The target is a DUF1287 domain-containing protein from Bacteroidota: MPNLRRFFERHNSSIAVTSLESDYLPGDIVSWVLSNGLTHIGIVSSNKIKGGANRYYIVHNIGAGQVYEDCLFQFKITGHYRYEP

The starting binder is a nanobody: QVQLVESGGGLVQPGGSLRLSCAASGSGSIYNPVGWYRQAPGKQRELVAHITYGGRTNYADSVKGRFTISRDNAKNTVYLQMNSLKPEDTAVYYCNEAVLYGGTITGGYGGASNSWGQGTQVTVSS

The two are predicted to dock like this:
């Protein structure tokens, strides 16, 4: 059974998980673990957060639709992936 | 489902301090954001402090500069340090998961984390 790490590594490089917001660039895929033990994923958007932050809104869907949200550090990050052409 | 248990309340004089603790019971881990709430008799429950797993915080105006929310992810515990306490802070204090979604704070993601614990009573009185 493939896991998320192996799936993303077929088409992307796995990148170190850091607490540095500038390491997360548009197009990157991020995974988190939630308190219920489930893995959640999202994509770093090109929409930069106002106010001098060096991070971007995340595109994700945890309910009734896709949203852009400042949620990069909301949960525990478990994976970070970037496309390799 | 993570069940959270509050402790640390008590009776304190005005100007005093208390530190509340919010710990997971059972085998669950607190990977979601957590809010501290309070409810005084005859009033609605209100959010007073909020912290994400990554450590970003927000406070109600009525407690800014006096209360500090923090978390120790290794101990799976969230704290509320309450300084310069006032009689108006008298309430039952609760912690619960508090996920930001669509610009609002909801219960926990993907679960029934809208259940409340028993809370811990804080009484500020001379």
């Amino acid at each position: 059974m493939p896991n998320l790490r192996r799936f993303f590594e077929r088409h992307n490089s796995s990148i170190a998980v850091t607490s540095l917001e500038s390491d997360y660039l548009p197009g990157d895929i991020v995974s988190w673990v939630l308190s219920n033990g489930l893995t959640h994923i999202g994509i770093v958007s090109s929409n930069k957060i106002k106010g001098g932050a060096n991070r971007y809104y995340i595109v994700h869907n945890i309910g009734a639709g896709q949203v852009y949200e400042d949620c990069l550090f909301q949960f525990k990050i478990t994976g970070h992936y970037r496309y390799e052409p | 489902q993570v069940q959270l248990v509050e402790s640390g309340g008590g009776l304190v004089q005005p100007g005093g301090s208390l530190r509340l603790s919010c710990a997971a019971s059972g085998s669950g881990s607190i990977y979601n954001p957590v809010g501290w709430y309070r409810q005084a008799p005859g009033k609605q429950r209100e959010l007073v402090a909020h912290i994400t797993y990554g450590g970003r915080t927000n406070y109600a105006d009525s407690v800014k500069g006096r209360f500090t929310i923090s978390r120790d992810n290794a101990k799976n515990t969230v704290y509320l340090q309450m300084n310069s306490l006032k009689p108006e802070d008298t309430a039952v204090y609760y912690c619960n998961e508090a996920v930001l979604y669509g610009g609002t704070i909801t219960g926990g993601y993907g679960g029934a984390s809208n259940s409340w614990g028993q809370g811990t009573q804080v009484t500020v009185s001379s």

The site spans the target's Val33 to Asn36, His60 to Glu69, and Phe73 to Lys76. The binder's CDR1 meets the first and third stretches, CDR2 the third, and CDR3 all three. Numbering is sequential along each chain, not by an antibody scheme. All structures and changes in binding are computed rather than measured.

Trial 1 changes Ser29 to Pro, Leu100 to Ile and Gly107 to Pro, and predicted binding improves. Ile100 keeps a backbone hydrogen bond to target Gln74 and adds packing against it. Pro29 gives up a bond to target Ser35, and Pro107 makes no lasting contact. The prolines may stiffen their loops, but credit cannot be divided. This design becomes the incumbent, the best so far and the basis for further edits.

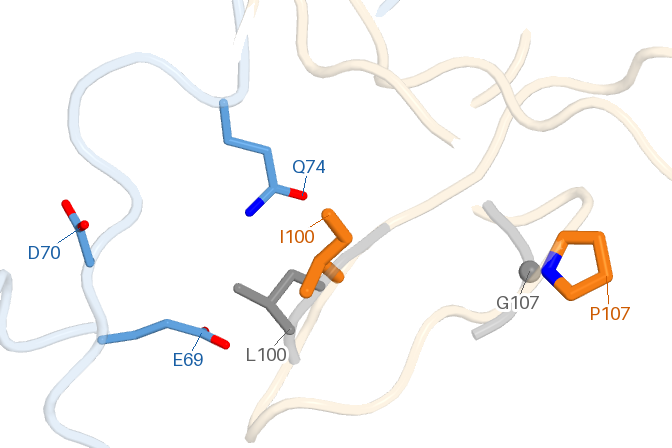
Leu100 to Ile and Gly107 to Pro near target Glu69, Asp70 and Gln74, with old side chains gray, new ones orange and target residues blue. Dashes in these pictures mark polar contacts in a single prediction; the description keeps to bonds found in a majority of the models.

In trial 2, Tyr101 to Ser, modelled recognition about equals the incumbent's. The ring lay against target His60, Asn61, Ile62, Ala64 and Val67, whereas serine only grazes that region. The contacts do not explain why this costs so little. Tyrosine stays.

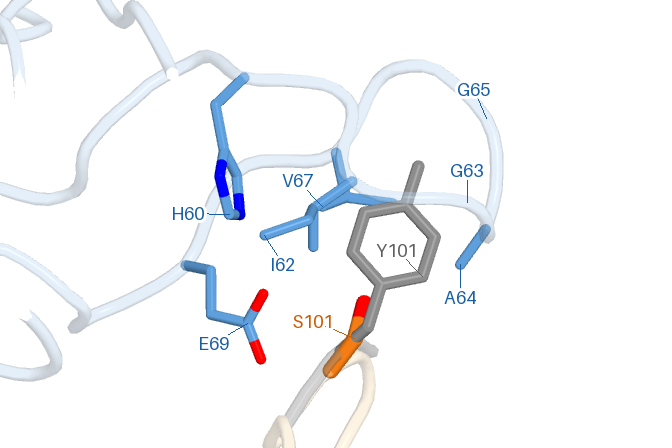
Tyr101 to Ser beside target His60, Ile62 and Val67.

Trial 3, Thr52 to Ile, is a predicted improvement. In CDR2, threonine rested on target Gln74 alone; isoleucine also reaches Phe73. The larger, nonpolar side chain probably suits that aromatic neighbor, and it is carried forward.

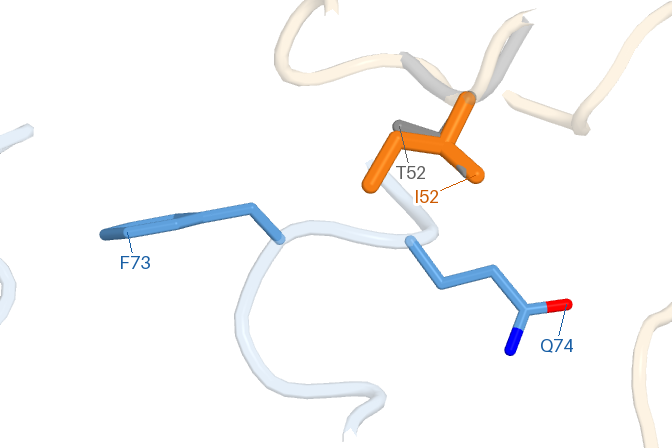
Thr52 to Ile beside target Phe73 and Gln74.

Trial 4 changes Ile100 to Leu and Tyr101 to Trp, and computed engagement is reduced. Leucine loses the packing on target Gln74. Tryptophan still meets target His60 and Ile62 but lacks tyrosine's hydrogen bonds to Asn61 and the Gly65 backbone. Since serine was tolerated at 101, those bonds alone are an unlikely explanation. The incumbent stands.

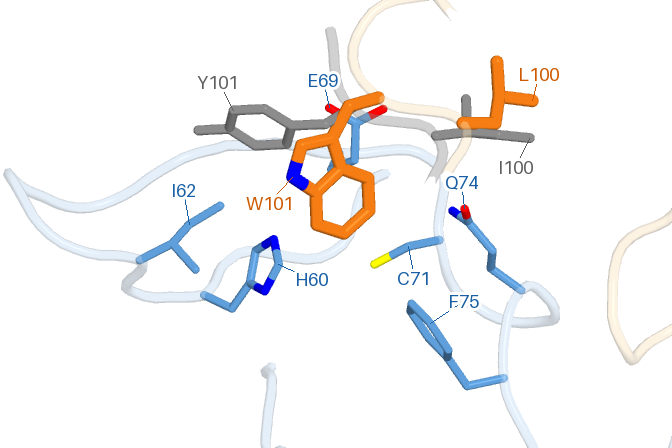
Ile100 to Leu and Tyr101 to Trp near target His60, Ile62 and Gln74, with the old binder overlaid on the new pose.

With Tyr31 to Ser and Tyr109 to Phe, trial 5 shows essentially no change in predicted affinity. Ser31 trades much of the ring's packing for hydrogen bonds to the target backbone at Val33 and Lys76, which may compensate. Phe109 still leans on target Ile62 but, lacking a hydroxyl, no longer bonds to it. Neither edit is kept.

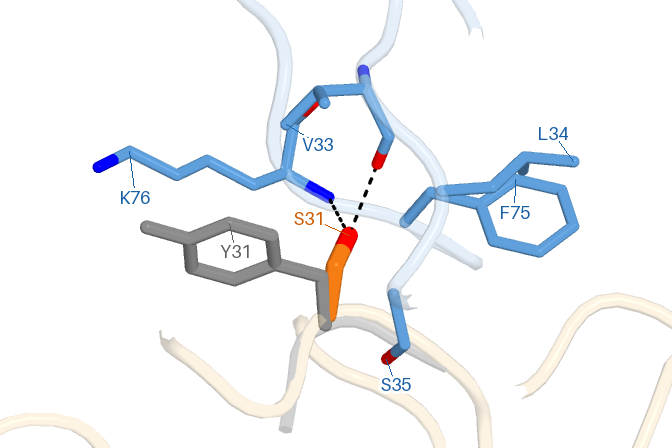
Tyr31 to Ser beside target Val33, Ser35 and Lys76.

Trial 6 combines Ile52 to Thr, Val99 to Ala and Gly110 to Arg, and expected affinity is greatly diminished. Threonine undoes the earlier gain at target Phe73, and alanine scarcely reaches target Phe75, where valine rested. A new bond from Arg110 to the target's Thr39 backbone apparently cannot compensate.

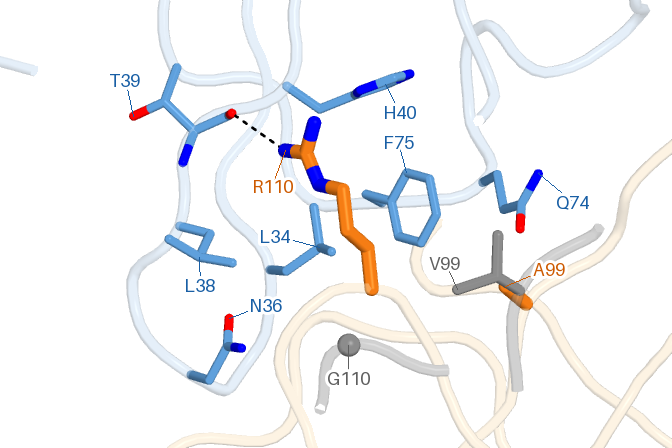
Gly110 to Arg and Val99 to Ala near target Asn36, Thr39 and Phe75.

After Pro29 to Glu, Arg56 to Asn and Gly103 to Val in trial 7, predicted binding deteriorates sharply. Asn56 forfeits the salt bridge to target Asp70, and Val103 the backbone bond to target Glu69. Either loss may outweigh the bond Glu29 makes to target Ser35.

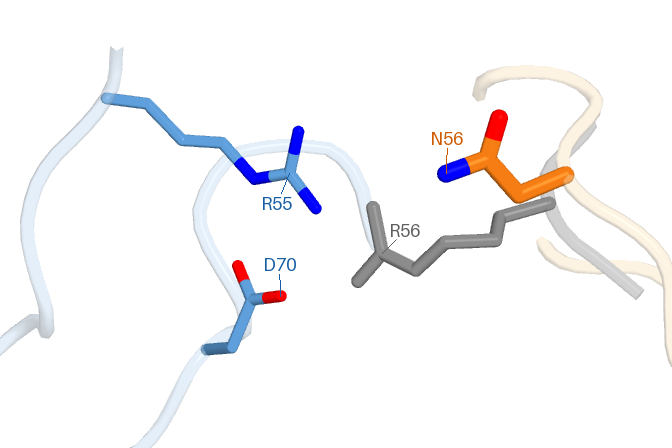
Arg56 to Asn beside target Arg55 and Asp70.

In trial 8, with Ile30 to Val, Tyr31 to Gly and Gly110 to Met, modelled recognition is far poorer than the incumbent's. Position 30 remains peripheral, while Gly31 offers only backbone bonds where a ring once packed. Met110 reaches target His40 and Phe75 but loses the backbone bond to Asn36, possibly a poor exchange.

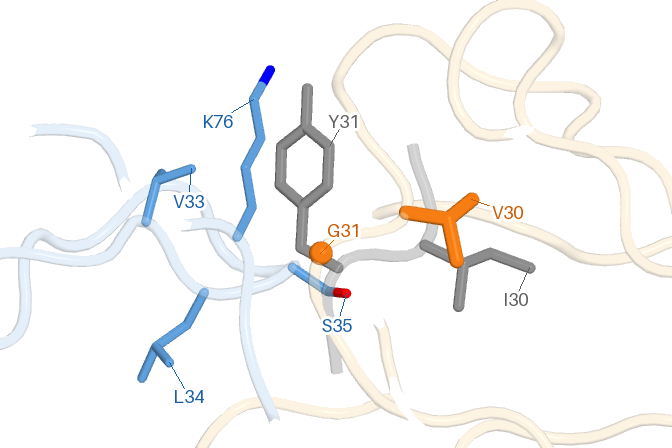
Tyr31 to Gly and Ile30 to Val near target Val33, Ser35 and Lys76.

Trial 9, Ala98 to Asp with Ala112 to Leu, is a computed improvement. Leu112 settles against target Ser35, which alanine did not steadily touch, and the binder's Gly110 gains a backbone bond to the same residue. Asp98 makes no lasting target contact, though an indirect contribution is possible. Both edits join the incumbent.

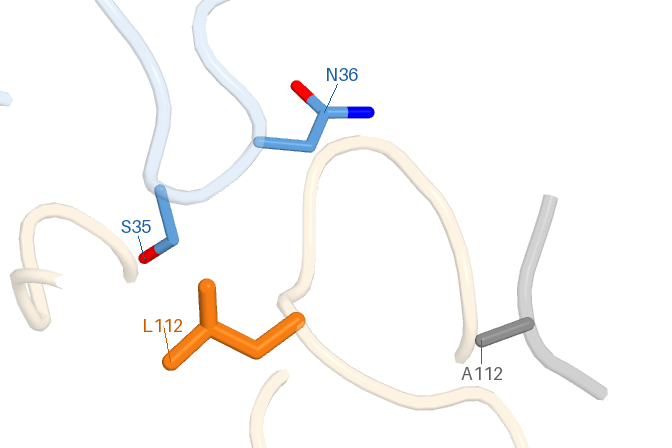
Ala112 to Leu beside target Ser35 and Asn36, with the old binder overlaid on the new pose.

Trial 10 changes Tyr31 to Gly, Ile100 to Val and Gly110 to Ser, and predicted engagement is much reduced. Valine preserves the contacts with target Gln74. Likelier causes are the packing lost at position 31 and the loss of the backbone bond from 110 to target Ser35.

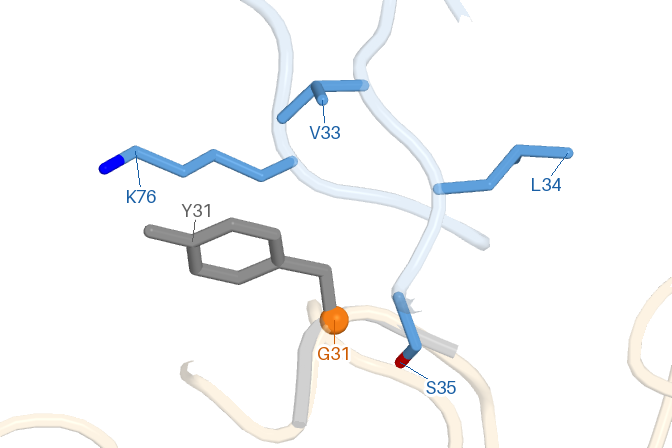
Tyr31 to Gly beside target Val33, Leu34, Ser35 and Lys76.

With Glu97 to Gly and Gly103 to Glu, trial 11 shows a large loss of predicted affinity. The hydrogen bonds from 97 to target Ser35 and from 103 to target Glu69 both vanish. An acid placed near Glu69 may also be repelled.

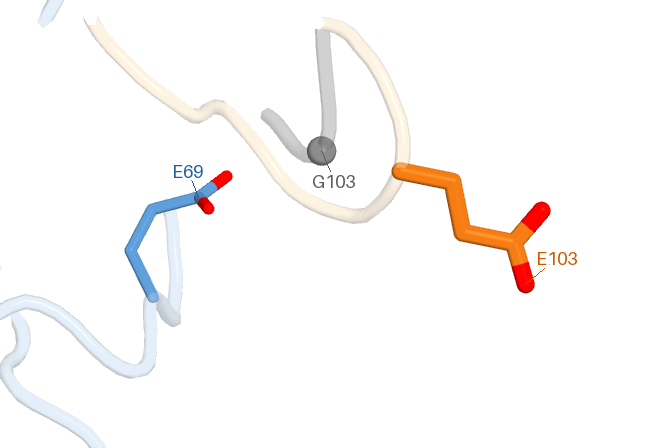
Gly103 to Glu beside target Glu69.

Trial 12 combines Ile52 to Leu, Glu97 to Asp and Tyr101 to Gln, and expected affinity falls far below the incumbent's. Asp97 still bonds to target Ser35, but Leu52 misses target Phe73, and Gln101 retains only target Ile62. Given the tolerance for Ser101, the missing ring need not be the cause.

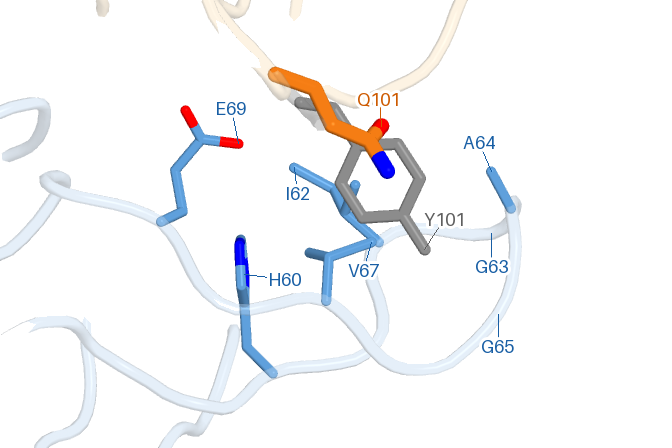
Tyr101 to Gln beside target His60, Ile62 and Val67.

After Tyr53 to Phe, Arg56 to Gln and Ile100 to Gln in trial 13, modelled binding deteriorates severely. Phe53 reproduces tyrosine's contacts. Gln56 bonds to target Arg55 but surrenders the Asp70 salt bridge, and Gln100 stops packing against target Gln74. The binder's Gly110 and Leu112 also release the target's Ser35 loop, suggesting a wider disturbance.

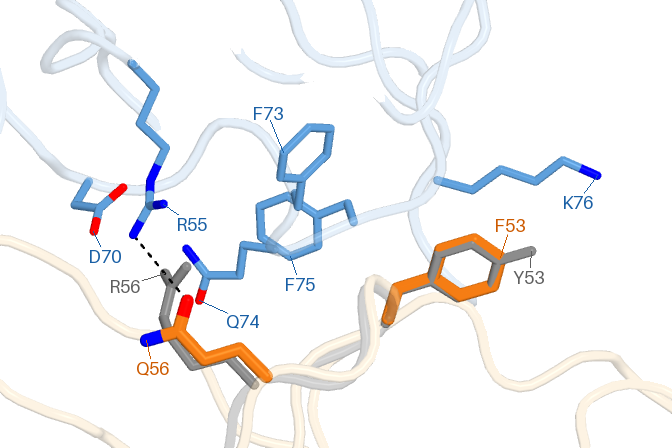
Tyr53 to Phe and Arg56 to Gln near target Arg55, Asp70 and Phe75.

In trial 14, with Tyr31 to His, Ile100 to Phe and Tyr109 to Asn, predicted recognition is far poorer. Histidine keeps the packing at 31 and adds hydrogen bonds. Suspicion therefore falls on Phe100, which loses packing on target Gln74, and on Asn109, which abandons the target's nonpolar Leu34, Leu38 and Ile62.

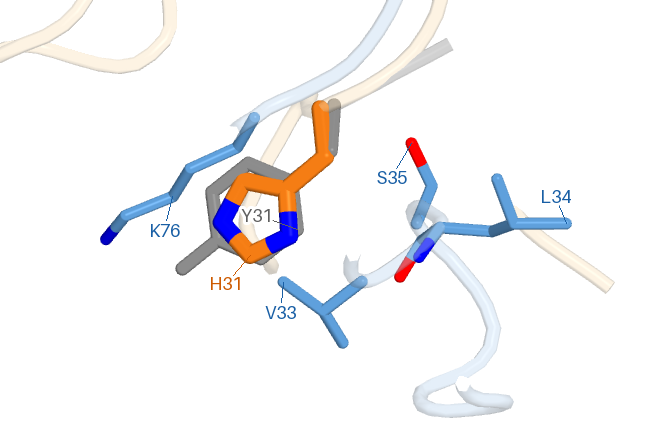
Tyr31 to His beside target Val33, Leu34, Ser35 and Lys76.

Trial 15, Ile30 to Phe with Val99 to His, is a large predicted setback. Position 30 still only brushes target Ser35, and 99 still rests on target Phe75, although the binder's Arg56 loses its bond to the target's Asp70 backbone. The contacts explain little; a polar ring may fit badly in valine's place.

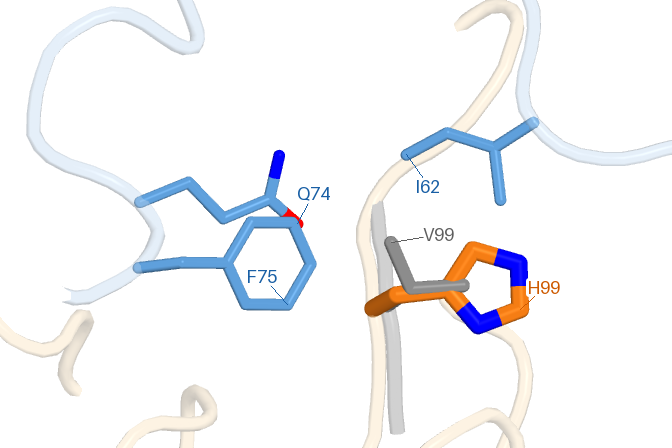
Val99 to His beside target Ile62, Gln74 and Phe75.

Trial 16 changes Tyr31 to Asp, and computed engagement is greatly reduced. The complex cannot be modelled reliably, so the new contacts are unknown. Because serine was tolerated here, small size seems a less likely cause than a charge beside the target's nonpolar Val33 and Leu34.

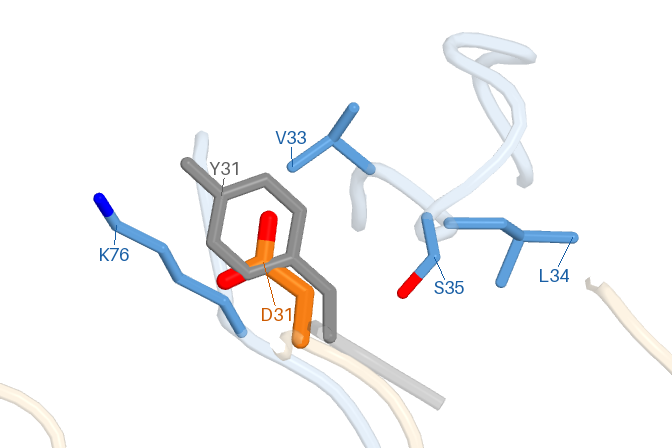
Tyr31 to Asp with target Val33, Leu34, Ser35 and Lys76.

With Ile52 to Leu, Gly54 to Ser and Gly111 to Phe, trial 17 shows a steep loss of predicted affinity. Leu52 keeps isoleucine's partners, Ser54 adds contact with target Phe73, and Phe111 reaches target Leu34, Ile62 and Phe75. Meanwhile, the binder's Arg56 switches its salt bridge from target Asp70 to Glu21. Replacing the glycines may strain the loops despite the added contact.

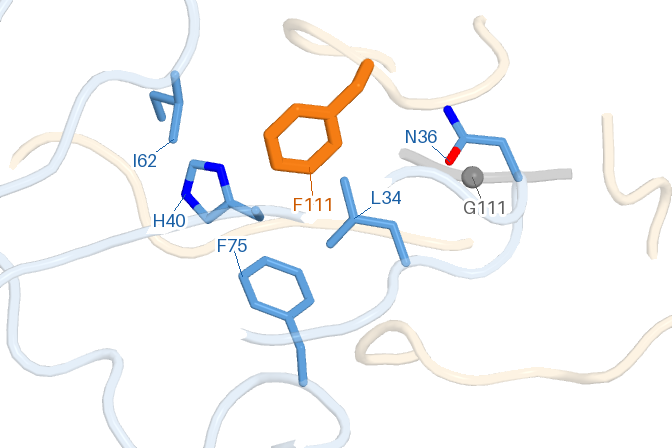
Gly111 to Phe near target Leu34, Ile62 and Phe75, with the old binder overlaid on the new pose.

The best design is the incumbent from trial 9, carrying Pro29, Ile52, Asp98, Ile100, Pro107 and Leu112. Its interface is confidently modelled, and it is predicted to bind far better than the start: QVQLVESGGGLVQPGGSLRLSCAASGSGPIYNPVGWYRQAPGKQRELVAHIIYGGRTNYADSVKGRFTISRDNAKNTVYLQMNSLKPEDTAVYYCNEDVIYGGTITPGYGGLSNSWGQGTQVTVSS

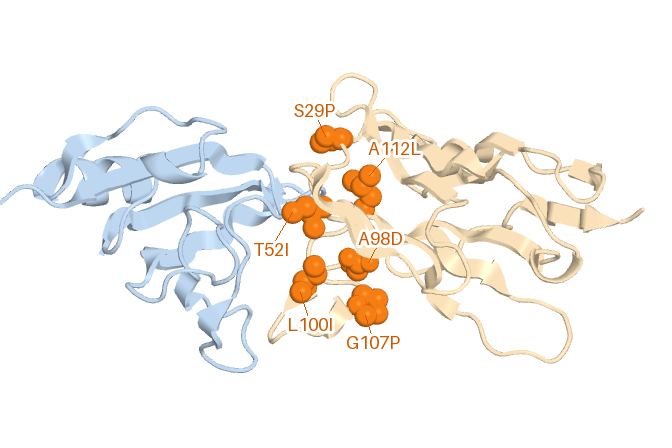
The final complex, target pale blue and binder pale orange, with side chains that differ from the start as orange spheres.

The predictions favor branched, nonpolar binder side chains along target Phe73 to Phe75: Ile52, the only gain traced to a single edit, with Val99 and Ile100. Beside them, the binder's Tyr53 and Gly54 pair with the target backbone, and Arg56 supplies a positive charge for target Asp70. Around the target's Ser35 loop, the favored binder offers hydrogen bonds from Asn32 and Glu97, and packing from Tyr31, Leu112 and an aromatic residue at 109. Its Tyr101 touches a broad patch, yet serine serves about as well.

The predictions argue against aspartate at binder position 31. Less directly, since those edits came in groups, they also argue against removing the charge at 56 or replacing glycines 54, 103, 110 and 111, even where a larger side chain makes new contacts.